# Side-chain replacements in an antibody against an AlpA family protein

Our target was an AlpA family phage regulatory protein from Betaproteobacteria.

Target sequence: MMDKLKLYLDMPELIIATTLAETTIQKMIRDNEFPAPRQIAGRRVGWLVDEVKEWARTRPKSELPPPPNTGAKKPGRGRPQSPRDDQKGA

Starting antibody Fv, numbered sequentially along its heavy (H:) and light (L:) chains: VH: EVQLVESGGGLIQPGGSLRLSCAASGFTFSLYVMSWVRQAPGKGLEWVSVIYYDGSTKYADSVKGRFTISRDNSKNTLYLQMSSLRAEDTAVYYCARDRLRRFDYWGQGTMVTVSS VL: DIQMTQSPFTLSASVGDRVTITCRASQSISNHLNWYQQKPGKAPKLLIYASDFLQSGVPSRFSGSESGTDFTLTISSLQPEDFATYYCQQYYSKSFTFGQGTKVEIK

The two are predicted to dock like this:
Amino acid sequence: MMDKLKLYLDMPELIIATTLAETTIQKMIRDNEFPAPRQIAGRRVGWLVDEVKEWARTRPKSELPPPPNTGAKKPGRGRPQSPRDDQKGA
Amino acid sequence: EVQLVESGGGLIQPGGSLRLSCAASGFTFSLYVMSWVRQAPGKGLEWVSVIYYDGSTKYADSVKGRFTISRDNSKNTLYLQMSSLRAEDTAVYYCARDRLRRFDYWGQGTMVTVSS
Amino acid sequence: DIQMTQSPFTLSASVGDRVTITCRASQSISNHLNWYQQKPGKAPKLLIYASDFLQSGVPSRFSGSESGTDFTLTISSLQPEDFATYYCQQYYSKSFTFGQGTKVEIK
């Protein structure tokens, strides 16, 4: 595994990292719900990785129930995904 | 270091007007949402108004229609234009930096006294 | 508006005590709650955000927790510098509201 220092994300990377659409991210920035980008050079902007990580860690736990257990055929099988703070909450 | 310095407070009669200023330094002012929060003597905190970095605004119901928040990013300055002042507007007014809906830095405040 | 009700209004404690302050929201606000400390004659200082995350530079004796609409600020071992007034603040709505405050006084 390469140990790589990454300081900034661009918008395509941010969409992948957050699972949010660009328009959602832009709305959240306008609403003071997502970190604002930094001007890196000229017109180039980026998001500090550490600020995005802090934002991600402070997401509330989902109020939705966990996805239905795909192992319902049998005790001990849960859904393929776990409910975590990285899911979109209200 | 982040600094916020309020000014423009004073004694005013009911129905009067004042403009408060908040000089900001130590951060990129235009990238931050800014708020005013007030505290009547011996009382708790009350949020007054917010201005987003795109210039849109929101107000507490108690001041809506009487107060106007604005900013001048070229001067790193936040403003609160207060009009039709009432006795219940008597308070220390704080300028606050609003980072992701938390007030992480505050000025020392400026006192506004509305009295006959 | 979302109302925030703090209890107690005043709390007397000694240095070394465990102190607990409660804030109740009038509706669900998720984890969208901050705690502030204010000393006499000074501006408030952010202590905790997102219900239980410690602001940089705040001592680890401060902690936050939530259960439903009840939020708790705990000081595990009260220090002389902790005698102050504490406020909760919801940010679930764009119209922010504070609790009325809890003054922690020397016993």

All structures and outcomes here came from computed predictions of the interface, not from measurements.

## Mutant 1

We began with H:p.Tyr53Arg and H:p.Leu100Val. The tyrosine had touched target Ile29, and the leucine target Asn32 through Pro35. This mutant's affinity was estimated to be higher than the starting design's, so it became our reference, the best design so far.

H:Arg53 now lay against target Ala36, while H:Val100 kept only the contacts with target Asn32 and Glu33. That hardly explained the gain, and neither replacement could claim it alone.

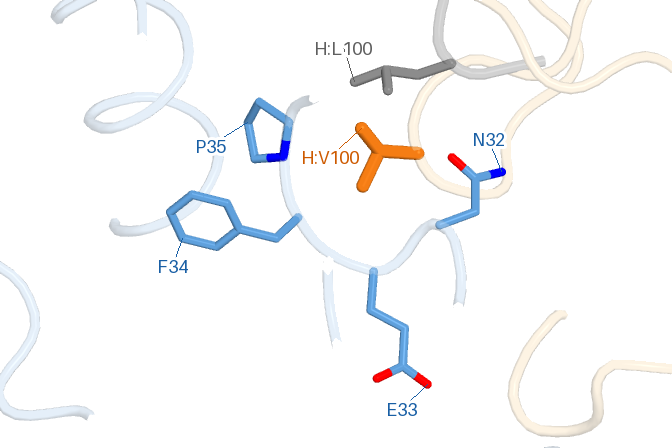
H:p.Leu100Val, with the old side chain gray, the new one orange and target Asn32 through Pro35 blue. Each close-up shows one of several predicted models, with close polar atoms joined by dashes; only those that persist from model to model count as bonds in the text.

## Mutant 2

Next, L:p.Ala50Arg changed an alanine resting on target Thr58. Judged against the reference, it conferred greatly diminished predicted binding. No reliable pose emerged, perhaps because arginine could not fit where a methyl group had sat.

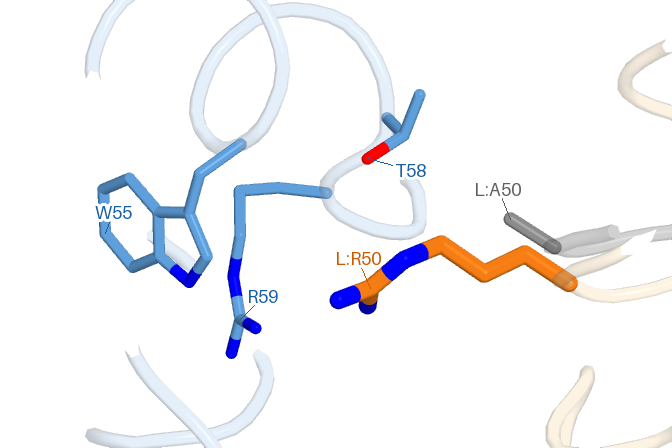
L:p.Ala50Arg beside target Trp55, Thr58 and Arg59.

## Mutant 3

H:p.Arg101Tyr replaced an arginine that touched target Asn32, hydrogen-bonded to the backbone of target Asp31 and formed a salt bridge with target Glu33. With it, the antibody was predicted to rank far below the reference.

Tyrosine still hydrogen-bonded to Glu33, but the backbone bond disappeared, and L:Lys94 switched its salt bridge from Asp31 to Glu33. This acidic patch probably needed the arginine's charge and reach.

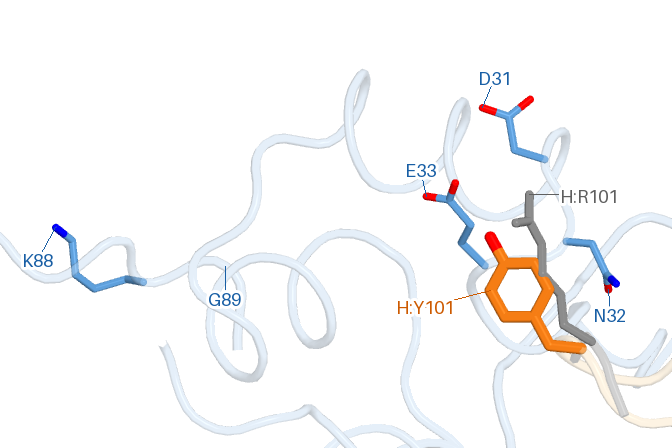
H:p.Arg101Tyr with target Asp31, Asn32 and Glu33.

## Mutant 4

L:p.His32Phe altered a residue with no steady target contact. Once it was introduced, the modelled interaction persisted at about the same strength, and the reference stood.

The phenylalanine and L:Ser30 both settled against target Pro60, but extra contact there apparently bought little.

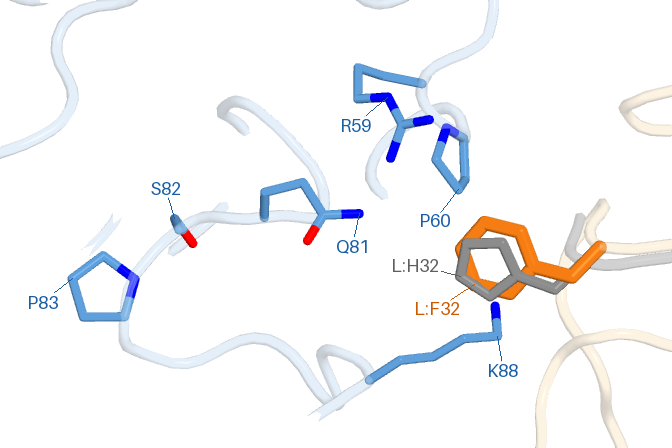
L:p.His32Phe near target Arg59 and Pro60.

## Mutant 5

H:p.Val100Glu, L:p.Asn31Thr and L:p.Lys94Arg came together. On the target, the valine had contacted Asn32 and Glu33, the asparagine Pro60 and the Thr58 backbone, and the lysine Asp31 and Ala90. Affinity was estimated to be lower than the reference's.

H:Glu100 reached target Phe34 and Pro35, but brought negative charge to an acidic neighborhood. L:Thr31 lost the hydrogen bond to Thr58, and L:Arg94, though still paired with Asp31, approached the target's positive Lys27. Any of these could have hurt.

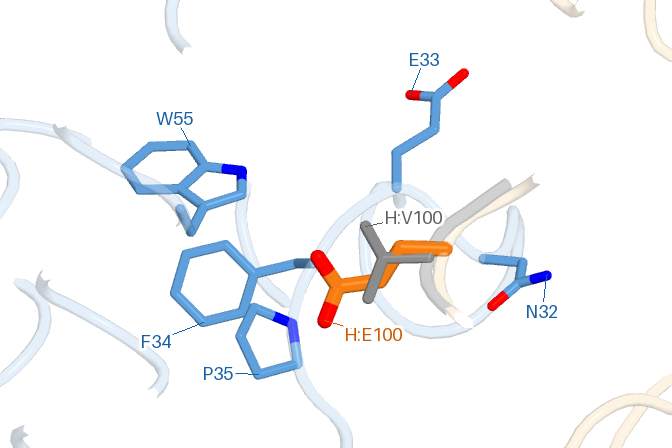
H:p.Val100Glu among target Asn32 through Pro35 and Trp55.

## Mutant 6

H:p.Arg101Val and L:p.Ser30Asp changed the arginine holding target Asp31 through Glu33 and a serine grazing target Pro60. Against the reference, the pair conferred much weaker predicted binding.

The antibody shifted, with L:Asp30 against Pro60 and H:Val101 scarcely reaching target Asn32. Given mutant 3, losing the arginine was the likelier cause.

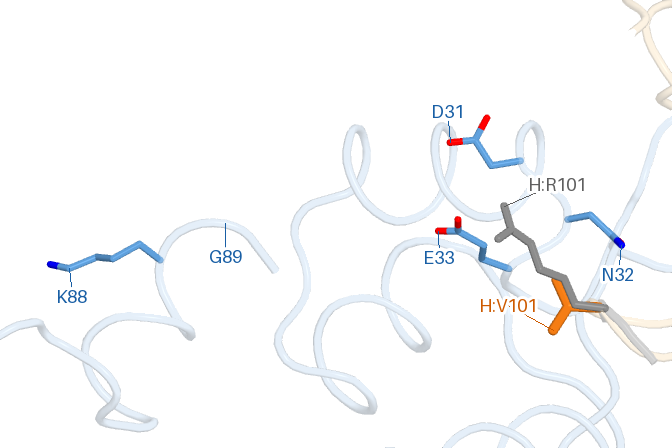
H:p.Arg101Val facing target Asp31, Asn32 and Glu33.

## Mutant 7

Then came H:p.Leu31Gln, H:p.Arg53Ile and L:p.Asn31Tyr. The leucine had brushed target Ala36 through Arg38, the arginine had met Ala36, and the asparagine had held target Thr58 and Pro60. With these, the antibody was expected to rank far below the reference.

It could not be placed with confidence, so no contacts explained why. Crowding by the bulky tyrosine was one possibility.

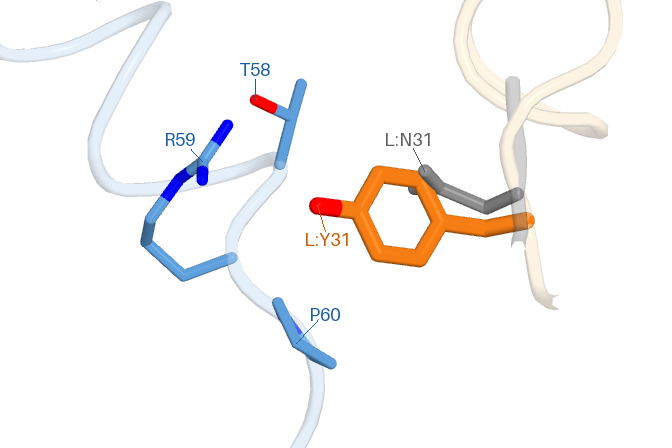
L:p.Asn31Tyr alongside target Thr58, Arg59 and Pro60.

## Mutant 8

L:p.Phe53Leu exchanged a ring lying on the target's helical residues Arg57 and Thr58. Once it was introduced, the predicted interaction strengthened, and this became the reference.

Leucine kept both partners. Elsewhere, H:Val100 regained target Pro35, while L:Tyr49 lost its hydrogen bond to target Glu54. A smaller aliphatic side chain may have seated more comfortably on the helix.

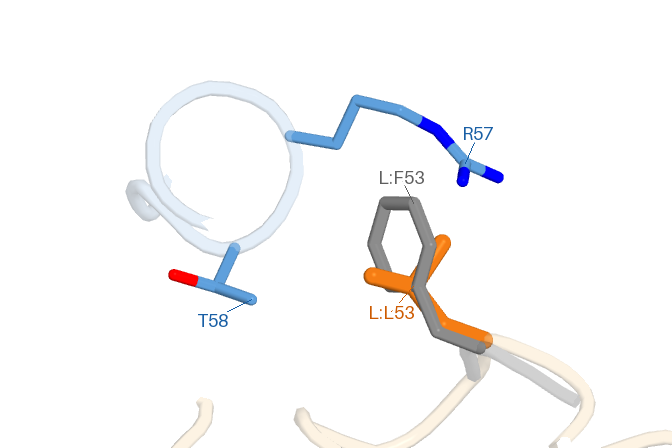
L:p.Phe53Leu against target Arg57 and Thr58.

## Mutant 9

L:p.Ser30Ala and L:p.Leu53His changed the serine at the edge of target Pro60 and that new leucine on target Arg57 and Thr58. Estimated affinity fell below the reference's.

In a shifted pose, alanine met Pro60, but histidine missed Arg57 and H:Val100 left target Pro35. A polar ring plausibly suited the helix less well, although it was never tested alone.

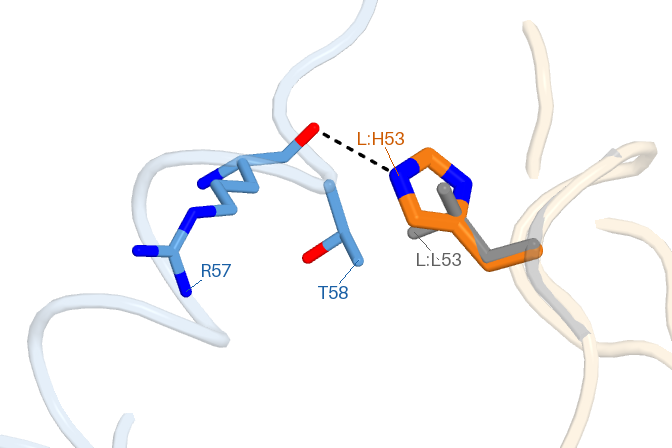
L:p.Leu53His with target Arg57 and Thr58.

## Mutant 10

L:p.Tyr49Phe removed the hydroxyl from a framework residue touching target Thr58. Judged against the reference, it conferred essentially no change in predicted binding, so the reference stayed.

Phenylalanine lay on target Glu54 and Thr58. The hydroxyl, already without its hydrogen bond to the target, seemed dispensable.

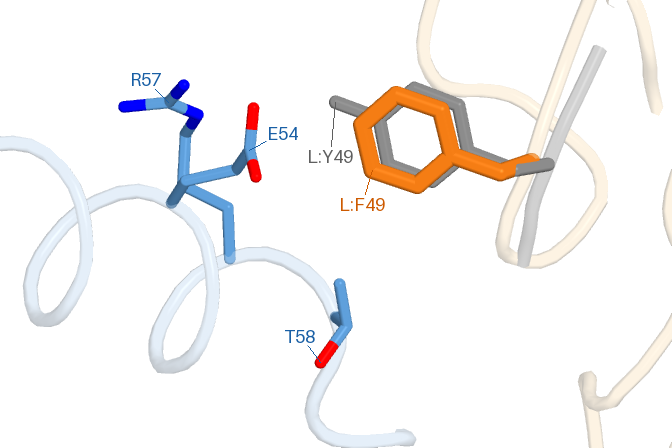
L:p.Tyr49Phe beside target Glu54, Arg57 and Thr58.

## Mutant 11

L:p.Leu53Ile swapped the leucine on target Arg57 and Thr58 for its isomer. With it, the antibody was predicted to rank alongside the reference, and leucine remained.

Isoleucine made the same contacts, suggesting that size and hydrophobicity mattered more than where the side chain branched.

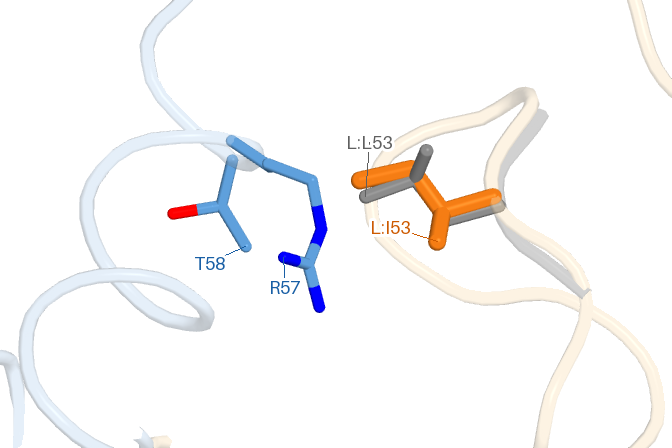
L:p.Leu53Ile next to target Arg57 and Thr58.

## Mutant 12

H:p.Val33Ala, H:p.Arg53Asn and H:p.Val100Met changed residues that contacted, respectively, target Asn32, target Ile29 and Ala36, and target Glu33 through Pro35. Once they were introduced, the modelled interaction weakened relative to the reference.

The pose moved and methionine reached target Trp55, but H:Ala33 and H:Asn53 only skimmed the surface. Shortening those two may have cost more than any benefit from methionine.

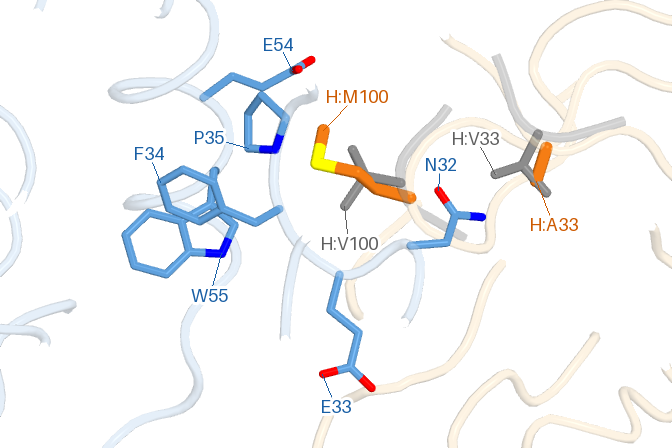
H:p.Val100Met and H:p.Val33Ala around target Asn32 through Pro35 and Trp55.

## Mutant 13

H:p.Tyr52Arg and H:p.Asp98Phe replaced two partners of target Asn32, one leaning on it and one hydrogen-bonding to it. Affinity was estimated to be far lower than the reference's.

There was no trustworthy pose to inspect. Presumably the new charge, the new bulk or both disrupted the fit around that asparagine.

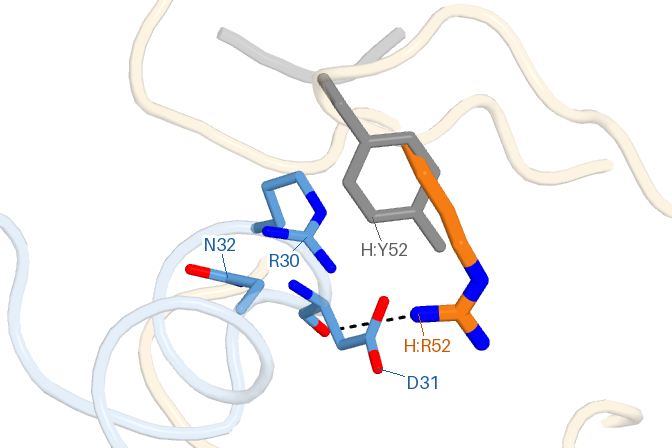
H:p.Tyr52Arg near target Arg30, Asp31 and Asn32.

## Mutant 14

H:p.Leu31Ser, H:p.Arg99Tyr and L:p.Tyr49Phe followed. The leucine had touched target Arg38, the arginine had formed a salt bridge with target Glu54, and the tyrosine had rested on target Thr58. Compared with the reference, they conferred improved predicted binding, and all three were carried forward.

The antibody shifted. H:Tyr99 lay against target Glu51 and hydrogen-bonded to it, H:Ser31 grazed target Ala36, and L:Phe49 covered Glu54 and Thr58. Since the light-chain replacement had been neutral alone, one or both heavy-chain replacements probably contributed.

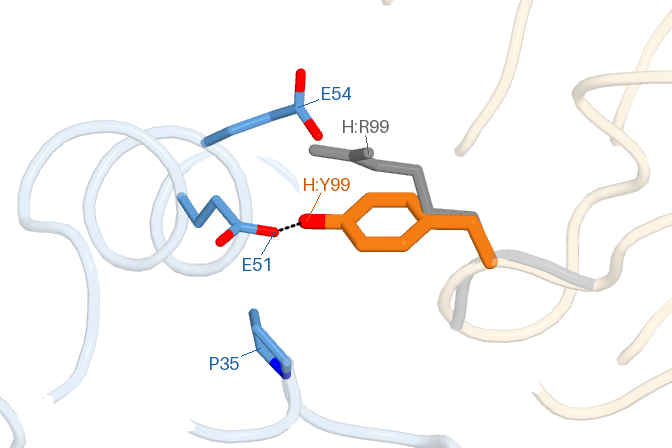
H:p.Arg99Tyr with target Pro35, Glu51 and Glu54, the old binder laid onto the new pose.

## Mutant 15

H:p.Asp98Trp, H:p.Tyr99Pro and H:p.Arg101Lys all fell in CDR-H3, the third heavy-chain binding loop. The old residues had bonded, respectively, to the target's Asn32, its Glu51, and its Asp31 and Glu33. With these replacements, the antibody was expected to rank far below the reference.

Its placement was uncertain. Tryptophan's bulk or proline's rigidity might have distorted the loop, so we could not judge lysine separately.

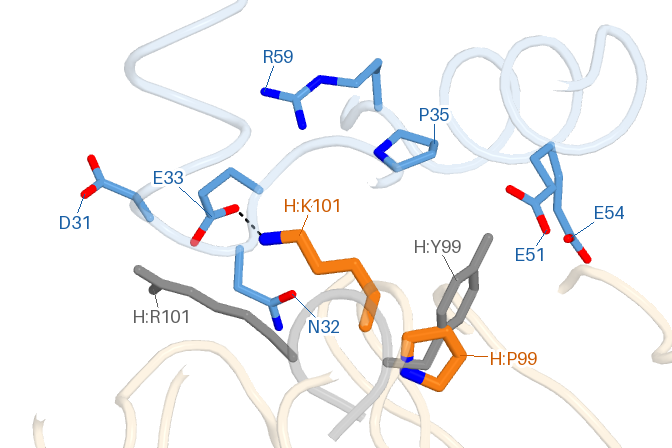
H:p.Arg101Lys and H:p.Tyr99Pro with target Asp31, Glu33, Glu51 and Glu54.

## Mutant 16

H:p.Arg53Tyr and H:p.Tyr99Arg restored two starting residues. The outgoing arginine had touched target Ala36 and hydrogen-bonded to the backbone of target Ile29, and the outgoing tyrosine had held target Glu51. Once both were reverted, the predicted interaction weakened sharply against the reference.

H:Tyr53 merely rested on Ile29, and H:Arg99 returned to target Glu54. That salt bridge apparently could not repay the lost contacts, though the two positions' effects remained entangled.

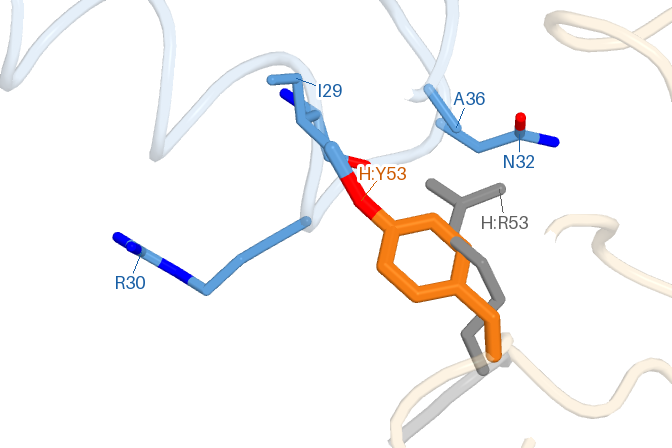
H:p.Arg53Tyr among target Ile29, Arg30, Asn32 and Ala36.

## Mutant 17

H:p.Asp98Thr and L:p.Leu53Phe changed the aspartate bonded to target Asn32 and the leucine on target Arg57 and Thr58. Judged against the reference, they conferred diminished predicted binding.

The pose changed, threonine made a backbone hydrogen bond with Asn32, and H:Arg53 lost its bond to target Ile29. Phenylalanine kept leucine's partners, but mutant 8 suggested that it bore some of the cost.

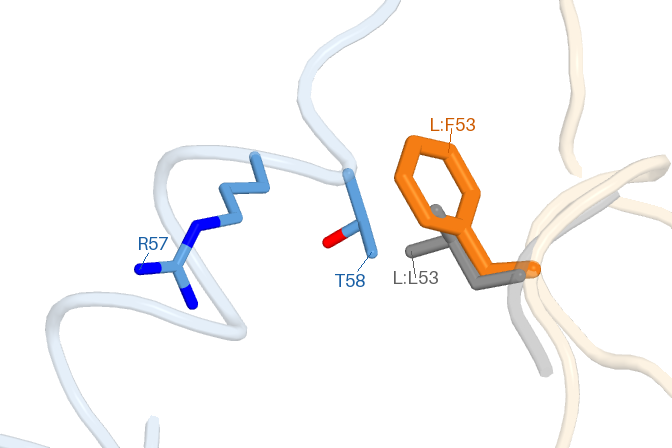
L:p.Leu53Phe beside target Arg57 and Thr58.

## What the predictions favored

The best design was mutant 14, predicted to bind far better than the start. It carried H:p.Leu31Ser, H:p.Tyr53Arg, H:p.Arg99Tyr, H:p.Leu100Val, L:p.Tyr49Phe and L:p.Phe53Leu.

Final sequence: VH: EVQLVESGGGLIQPGGSLRLSCAASGFTFSSYVMSWVRQAPGKGLEWVSVIYRDGSTKYADSVKGRFTISRDNSKNTLYLQMSSLRAEDTAVYYCARDYVRRFDYWGQGTMVTVSS VL: DIQMTQSPFTLSASVGDRVTITCRASQSISNHLNWYQQKPGKAPKLLIFASDLLQSGVPSRFSGSESGTDFTLTISSLQPEDFATYYCQQYYSKSFTFGQGTKVEIK

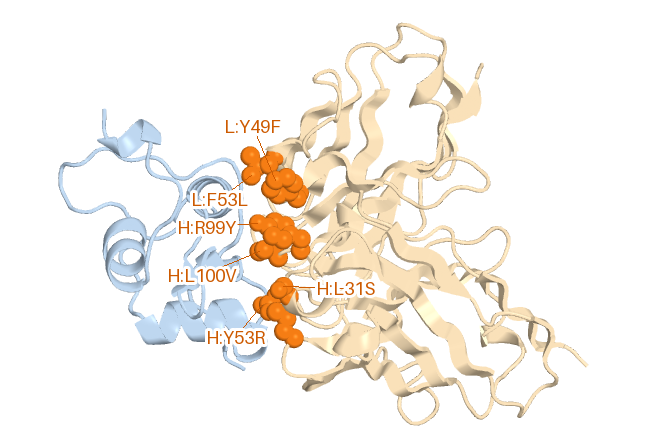
The final complex, with the target pale blue, the binder pale orange and side chains differing from the start as orange spheres.

So what did this target want? Around its Asp31 through Pro35, the predictions favored positive partners for the acids, above all H:Arg101, accompanied by L:Lys94. They favored keeping target Asn32 surrounded by compact H:Val33 and H:Val100, aromatic H:Tyr52 and hydrogen-bonding H:Asp98. H:Arg53 and H:Tyr99, supported jointly rather than singly, supplied hydrogen bonds to target Ile29 and Glu51.

From target Glu54 to Pro60, the favored design kept a salt bridge from H:Arg102, a ring at L:49, small L:Ala50 and polar L:Asn31, with either leucine or isoleucine suiting L:53.

The predictions argued against removing the charge at H:101, putting arginine at L:50 or returning a ring to L:53. Less directly, they discouraged bulk at H:98 and shorter side chains at H:33 and H:53.